# Shaping an antibody interface for crab molt-inhibiting hormone

The target is molt-inhibiting hormone from the crab Cancer pagurus: RVINDDCPNLIGNRDLYKKVEWICEDCSNIFRNTGMATLCRKNCFFNEDFLWCVYATERTEEMSQLRQWVGILGAGRE

The starting antibody Fv is: VH: QVQLVQSGAEVKKPGASVKVSCKAFGYTSTDDIFHWVRQAPGQGLEWVGWIFMGDGISRYAQKFQGRVTMTRDTSISTAYMELSRLRSDDTAVYYCARSRFGKLGGMDSWGQGTMVTVSS VL: DIQMTQSPSSVSASVGDRVTIACQASQYIKNELNWYQQRPGKAPQLLIYKASNLQSGVPSRFSGSGSGTDFTLTINSLQPEDFATYYCQQFSSPSLTFGGGTKLEIK

Predicted starting complex, target first:
Amino acid sequence: RVINDDCPNLIGNRDLYKKVEWICEDCSNIFRNTGMATLCRKNCFFNEDFLWCVYATERTEEMSQLRQWVGILGAGRE
Amino acid sequence: QVQLVQSGAEVKKPGASVKVSCKAFGYTSTDDIFHWVRQAPGQGLEWVGWIFMGDGISRYAQKFQGRVTMTRDTSISTAYMELSRLRSDDTAVYYCARSRFGKLGGMDSWGQGTMVTVSS
Amino acid sequence: DIQMTQSPSSVSASVGDRVTIACQASQYIKNELNWYQQRPGKAPQLLIYKASNLQSGVPSRFSGSGSGTDFTLTINSLQPEDFATYYCQQFSSPSLTFGGGTKLEIK
């Protein structure tokens, strides 16, 4: 089990977190590299490895929705 | 149909900084990625980095880490590249190029290039 | 970083010839490779994306093939406007790289 404190608005939004995190898990399988999922999750998914994972998992058409979810999960950051 | 227009040529001394702009005309999207690619005289293409127009997330080539900053202003459809601590081997034509995130990553539109000359 | 090695560095050919340019990646990149043409004094132009897909407006005498680490660009029946420098470029990772280029010169 991993405790992720990168997302300040996780409480009440765990279903969104799971949906977004699934992209990172799929991506690590594509690159056959478990370290990729860790990079993908950094900074509450606000990073370039997450962006490339959205591309690699062929979910670019969902990018608008994913940005909304990432924004919700990261509310209060910066 | 998008057209990329870059700022004019720059002459700089070693140690200075340069900021090149790239304004997009025509159809644009916050899903676009803007790349900066340079070419020294008589040399090949060298990727400098990209910026995602949607949220400003960027990635730089390792050789430029710490010297390059890419920014954008979505209200005027403009991307910027700033390169600091210039040295003579930074003399090159700097191109901006656009790729559509959802459409592969091919750089399908290019600016006219901006010559940056660094001379003592 | 993924290194891209192009060969040959230059080639001389005549109008009407068939030319093949090779590009090799330092690691597996599936089909995440693009080809660009740059005429002297001009910005590069996208020719082929994702290894084998012809960009809109590019003549059908251009074709791309390959996957994994070995890729080729083929020009059938060279025309005078094809004398240019050709670059491959991988986009398999967020850190993009170009090949060193292949200059195609008229014989």

Antibody residues are labelled VH or VL and numbered sequentially along each chain; residues without a chain label belong to the target. The site centres on helical Leu51, Trp52 and Tyr55, with acidic Glu48 and Asp49 alongside. Every structure, gain, loss and tie described here is computed rather than measured.

## The VH loops

Q: How does mutating VH phenylalanine 52 to tyrosine affect complex formation?

A: It is predicted to change little, so the start remains the running best. The hydroxyl-bearing ring keeps Leu51 but leaves Arg67, which forms a salt bridge with VH Asp55, perhaps compensating.

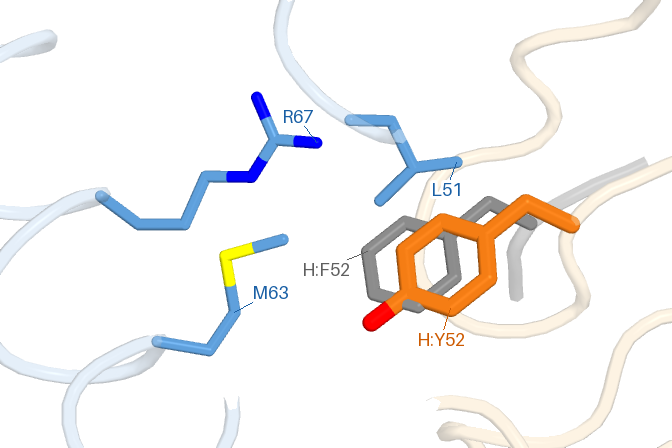
VH phenylalanine 52 (gray) to tyrosine (orange), with target Leu51, Met63 and Arg67 (blue). Throughout, dashed lines are the polar contacts of just the one model drawn; a bond that most other predictions lack is treated as absent in the text.

Q: Would VH isoleucine 57 to tryptophan weaken or strengthen predicted binding?

A: Probably neither, and isoleucine stays. Both side chains lie against Phe46, Asn47 and Glu48, so the larger ring finds no new partner.

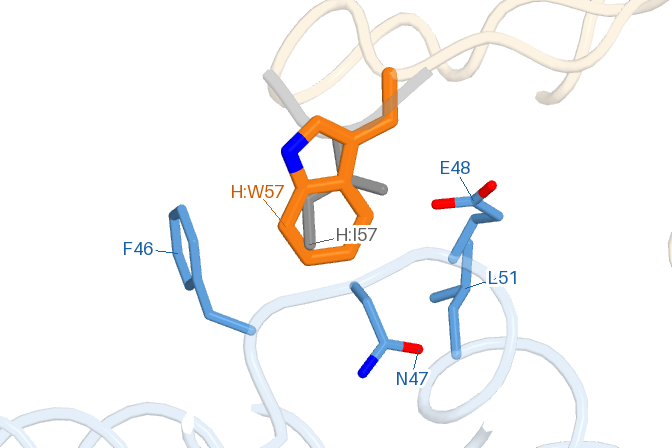
VH isoleucine 57 to tryptophan, beside target Phe46, Asn47, Glu48 and Leu51.

Q: What do VH phenylalanine 101 to leucine and VH leucine 104 to phenylalanine do to the bound state?

A: It is greatly stabilised in the model, making this the running best. VH Leu101 keeps Leu51, Thr60 and Met63 but releases Val54 and Tyr55. VH Phe104 packs against Leu51 and Tyr55, where leucine only grazed Tyr55. The aromatic ring may be better placed here, though neither mutation is tested alone.

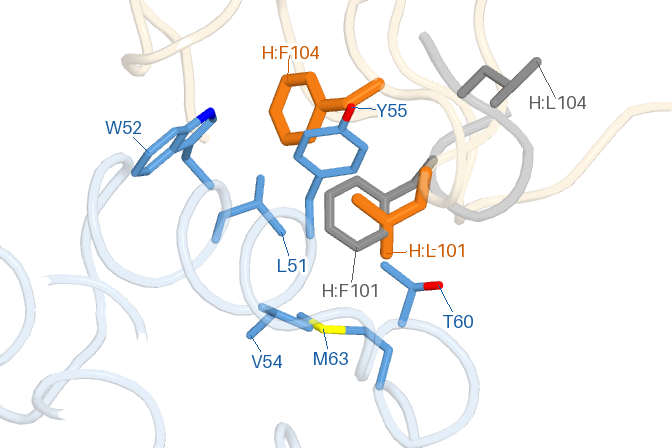
VH phenylalanine 101 to leucine and leucine 104 to phenylalanine, around target Leu51, Tyr55, Thr60 and Met63.

Q: What happens to complex formation with VH arginine 59 to asparagine and VH leucine 101 to threonine?

A: It is predicted to be disfavoured, and both are dropped. Neutral asparagine still touches Glu48 but loses arginine's salt bridges to Glu48 and Asp49. Smaller, more polar threonine holds none of leucine's contacts with Leu51, Thr60 and Met63. Either loss could be responsible.

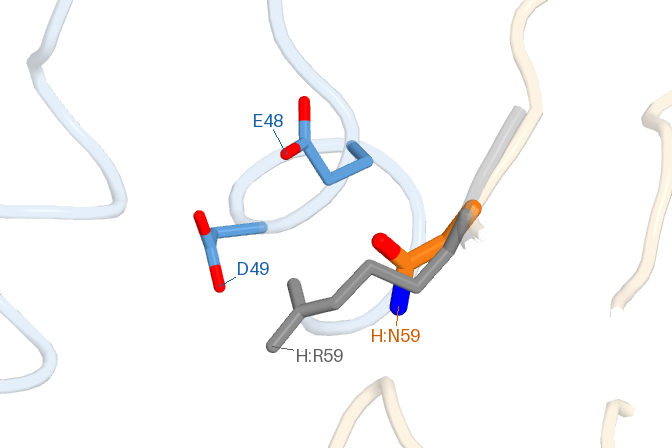
VH arginine 59 to asparagine, with target Glu48 and Asp49.

## The VL loops around Trp52 and Phe31

Q: Would VL proline 94 to tyrosine be expected to bind more weakly or more strongly than the running best?

A: Much more weakly, by prediction, so proline stays. Tyrosine retains proline's contacts with Asp49 and Trp52, reaches Glu48 and hydrogen-bonds to Asp49. However, VH Arg59 loses its Asp49 salt bridge. That loss, or a loop no longer constrained by proline, may outweigh the additions.

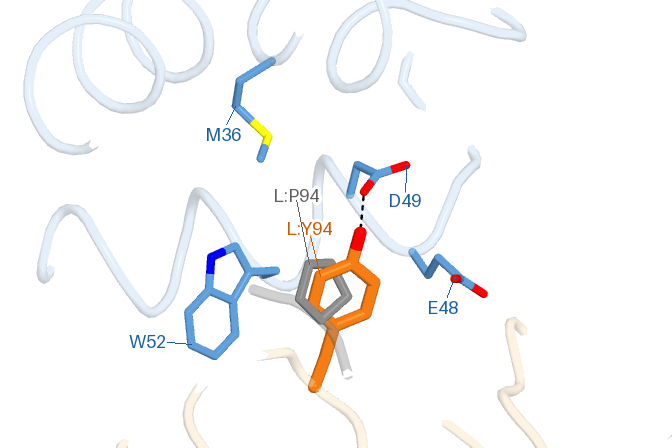
VL proline 94 to tyrosine, among target Met36, Glu48, Asp49 and Trp52.

Q: How does the bound state respond to VL tyrosine 28 to phenylalanine plus VL serine 92 to phenylalanine?

A: It is computed to be destabilised, and neither is kept. VL Phe28 still meets Arg32, while VL Phe92 adds Ile30 to serine's Phe31 contact. Meanwhile VL Lys30 loses Ile30 and Phe31, and VL Glu32 loses Phe31. The added ring may displace its neighbours, though the two mutations cannot be separated.

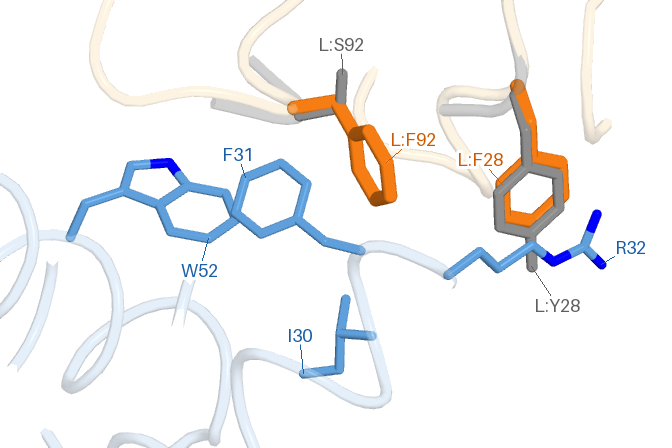
VL tyrosine 28 and serine 92, each to phenylalanine, near target Ile30, Phe31 and Arg32.

Q: What is the outcome of VL serine 93 to isoleucine for complex formation?

A: No real change is predicted, and serine stays. A backbone hydrogen bond to Trp52 gives way to glancing contact with Asn33 and Trp52. A new salt bridge between VL Lys50 and Glu58 may offset this.

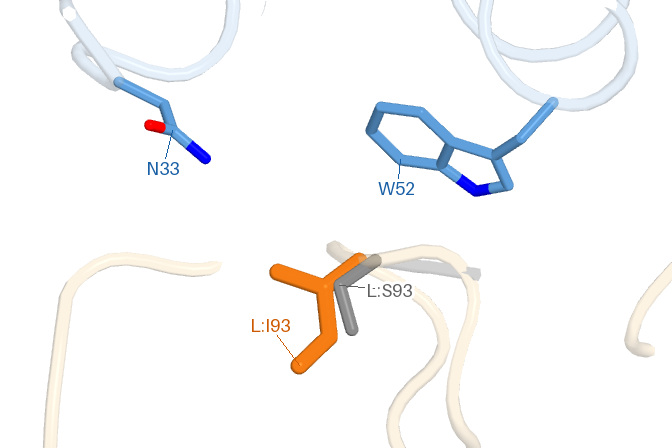
VL serine 93 to isoleucine, beside target Asn33 and Trp52.

## Along CDR-H2 and CDR-H3

Q: Would VH serine 58 to arginine make modelled binding weaker or stronger?

A: Probably neither, so the running best stands. Both residues only skim Glu48, and the added positive charge forms no salt bridge with the target.

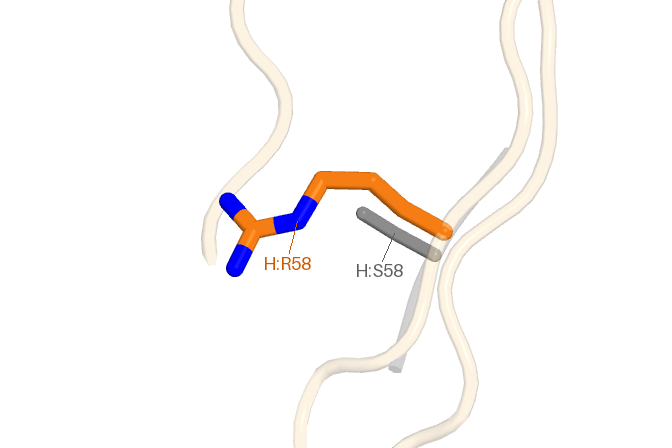
VH serine 58 to arginine, with no target residue close enough to draw.

Q: How would you characterise the impact of VH serine 58 to isoleucine and VH glycine 102 to histidine on the bound state?

A: A slight stabilisation is predicted, and both join the running best. Before and after, VH position 58 hardly reaches Glu48, and VH position 102 only brushes Tyr55 and Thr60. The contacts do not explain the gain.

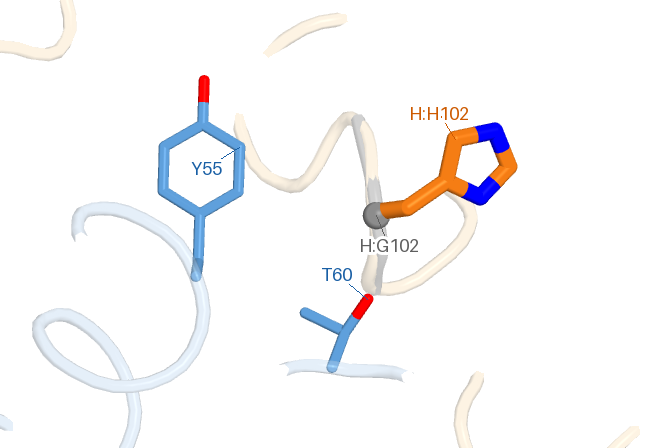
VH glycine 102 to histidine, near target Tyr55 and Thr60.

Q: How does complex formation fare with VH phenylalanine 52 to tyrosine and VH histidine 102 to serine?

A: It is predicted to stay about level, and neither is kept. Tyrosine keeps Leu51, adds Met63 and replaces packing against Arg67 with a hydrogen bond. Serine, like histidine, just grazes Tyr55 and Thr60. Losses elsewhere, including VH Arg59's bridge to Asp49, may cancel any benefit.

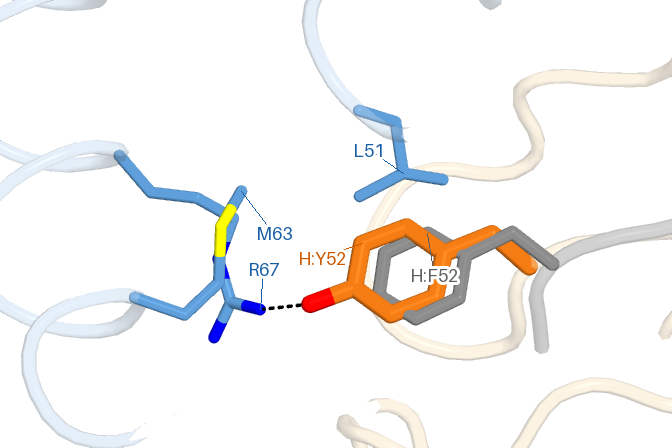
VH phenylalanine 52 to tyrosine, beside target Leu51, Met63 and Arg67.

Q: Would VH phenylalanine 52 to tyrosine alone weaken or strengthen this running best's predicted binding?

A: The two come out roughly equal, and phenylalanine stays. Tyrosine holds Leu51 and gives up Arg67, which now rests against VH Asp55. The hydroxyl seems to offer no net advantage.

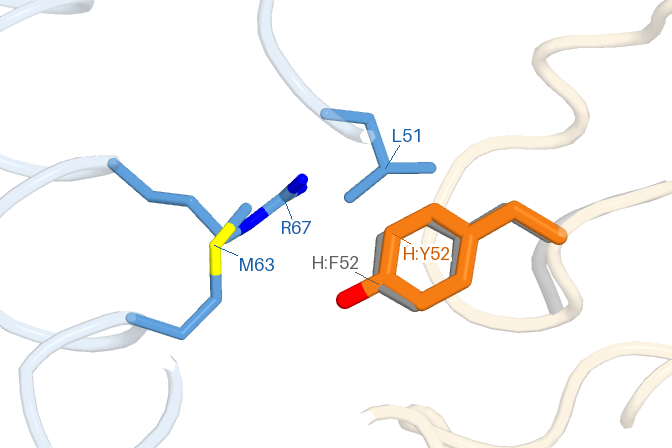
VH phenylalanine 52 to tyrosine, with target Leu51, Met63 and Arg67.

Q: What does VH histidine 102 to aspartate do to the bound state?

A: It is slightly destabilised in the model, so histidine stays. Aspartate packs against Thr60, which histidine only brushed, but VH Arg59 loses Asp49, VH Phe104 loses Trp52 and VL Tyr28 loses Arg32. A negative charge may suit this region poorly, since the target loop also carries Glu58.

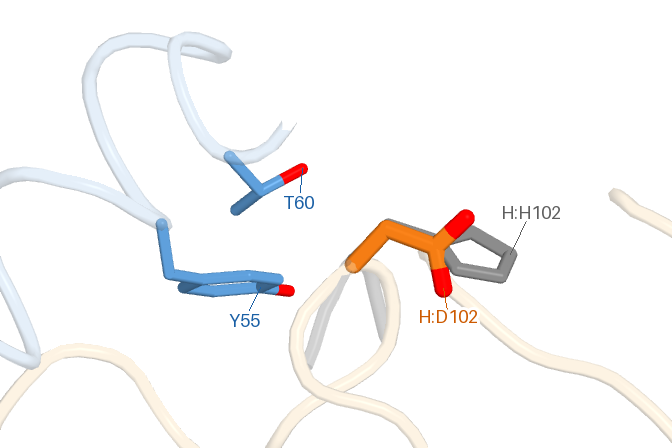
VH histidine 102 to aspartate, near target Tyr55 and Thr60.

## The Phe31 and Phe46 flanks

Q: What effect does VL serine 92 to glycine have on complex formation?

A: It is predicted to be slightly favoured, giving a new running best. Serine's packing against Phe31 fades to faint contact with Phe31 and Trp52. Elsewhere, VL Lys30 gains a salt bridge to Glu58 and VL Pro94 reaches Met36, although VH Leu101 loses Leu51 and VH Phe104 loses Trp52. Glycine may let the loop settle differently.

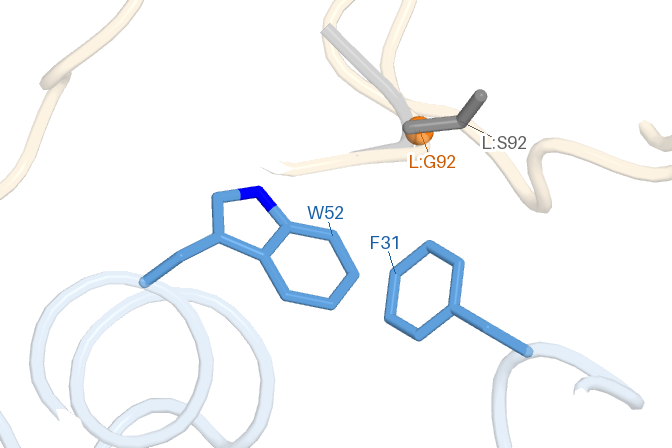
VL serine 92 to glycine, beside target Phe31 and Trp52.

Q: Would VL tyrosine 28 to glutamate with VL glycine 92 to tyrosine give weaker or stronger computed binding?

A: Weaker, the prediction suggests, and both are dropped. Glutamate loses the ring's packing against Phe31 and Arg32. VL Tyr92 makes fuller contact with Phe31 than glycine, but VL Lys30 loses Ile30 and its Glu58 bridge. Lost packing, added bulk or both could be the cause.

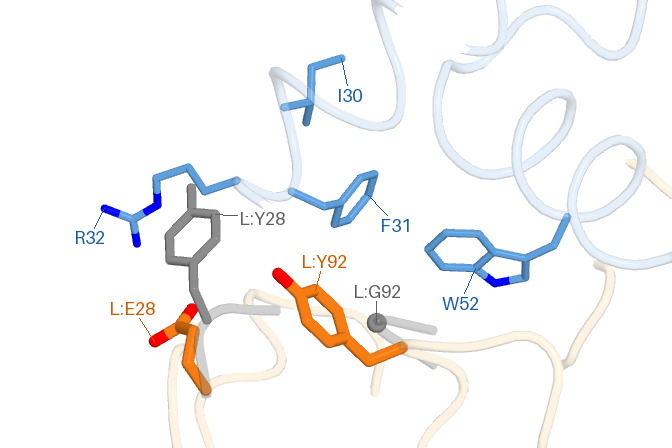
VL tyrosine 28 to glutamate and glycine 92 to tyrosine, near target Ile30, Phe31 and Arg32.

Q: How do VH isoleucine 57 to leucine and VL serine 93 to valine affect the bound state?

A: It is modelled as essentially unaltered, so the running best stands. Leucine keeps Phe46, Asn47 and Glu48 and adds Leu51. Valine loses the backbone hydrogen bond to Trp52 and only skims Asn33 and Trp52. The effects may cancel, or both may be small.

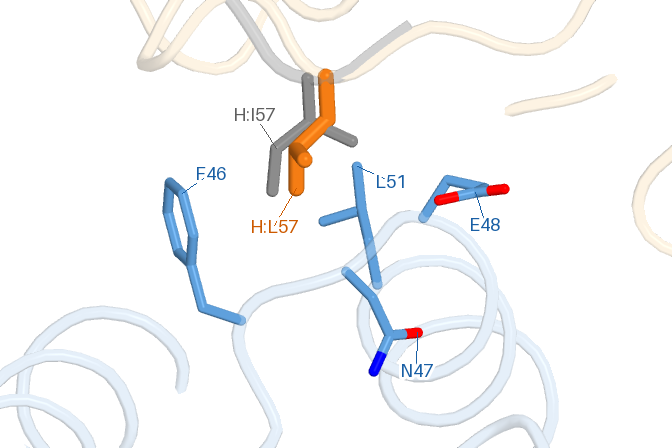
VH isoleucine 57 to leucine, with target Phe46, Asn47, Glu48 and Leu51.

## The whole interface

The best design overall, predicted to be far better than the start, carries VH Ile58, Leu101, His102 and Phe104, plus VL Gly92: VH: QVQLVQSGAEVKKPGASVKVSCKAFGYTSTDDIFHWVRQAPGQGLEWVGWIFMGDGIIRYAQKFQGRVTMTRDTSISTAYMELSRLRSDDTAVYYCARSRLHKFGGMDSWGQGTMVTVSS VL: DIQMTQSPSSVSASVGDRVTIACQASQYIKNELNWYQQRPGKAPQLLIYKASNLQSGVPSRFSGSGSGTDFTLTINSLQPEDFATYYCQQFGSPSLTFGGGTKLEIK

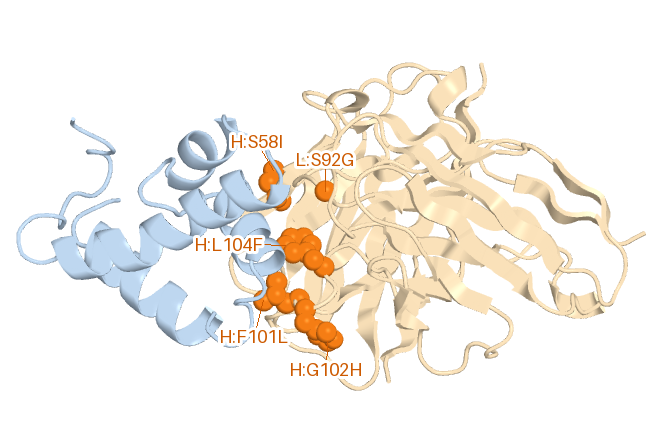
The final complex, with the target pale blue, the antibody pale orange and mutated side chains as orange spheres.

The predictions favour hydrophobic cover over the central helix: VH Trp50 and VH Phe52 on Leu51, VH Phe104 on Leu51 and Tyr55, and VL Phe91 and VL Pro94 on Trp52. The largest gain pairs aliphatic VH Leu101, against Thr60 and Met63, with aromatic VH Phe104. Paired mutations also suggest keeping positive VH Arg59 opposite Glu48 and Asp49, and the VL Tyr28 ring against Phe31 and Arg32.

Small is modestly preferred at VL position 92, while VH positions 52, 57 and 58 and VL position 93 tolerate the alternatives tried. The predictions argue strongly against tyrosine in place of VL Pro94, mildly against aspartate at VH position 102, and tentatively against aromatic bulk at VL position 92. In each case, a new local contact comes with losses elsewhere in the interface.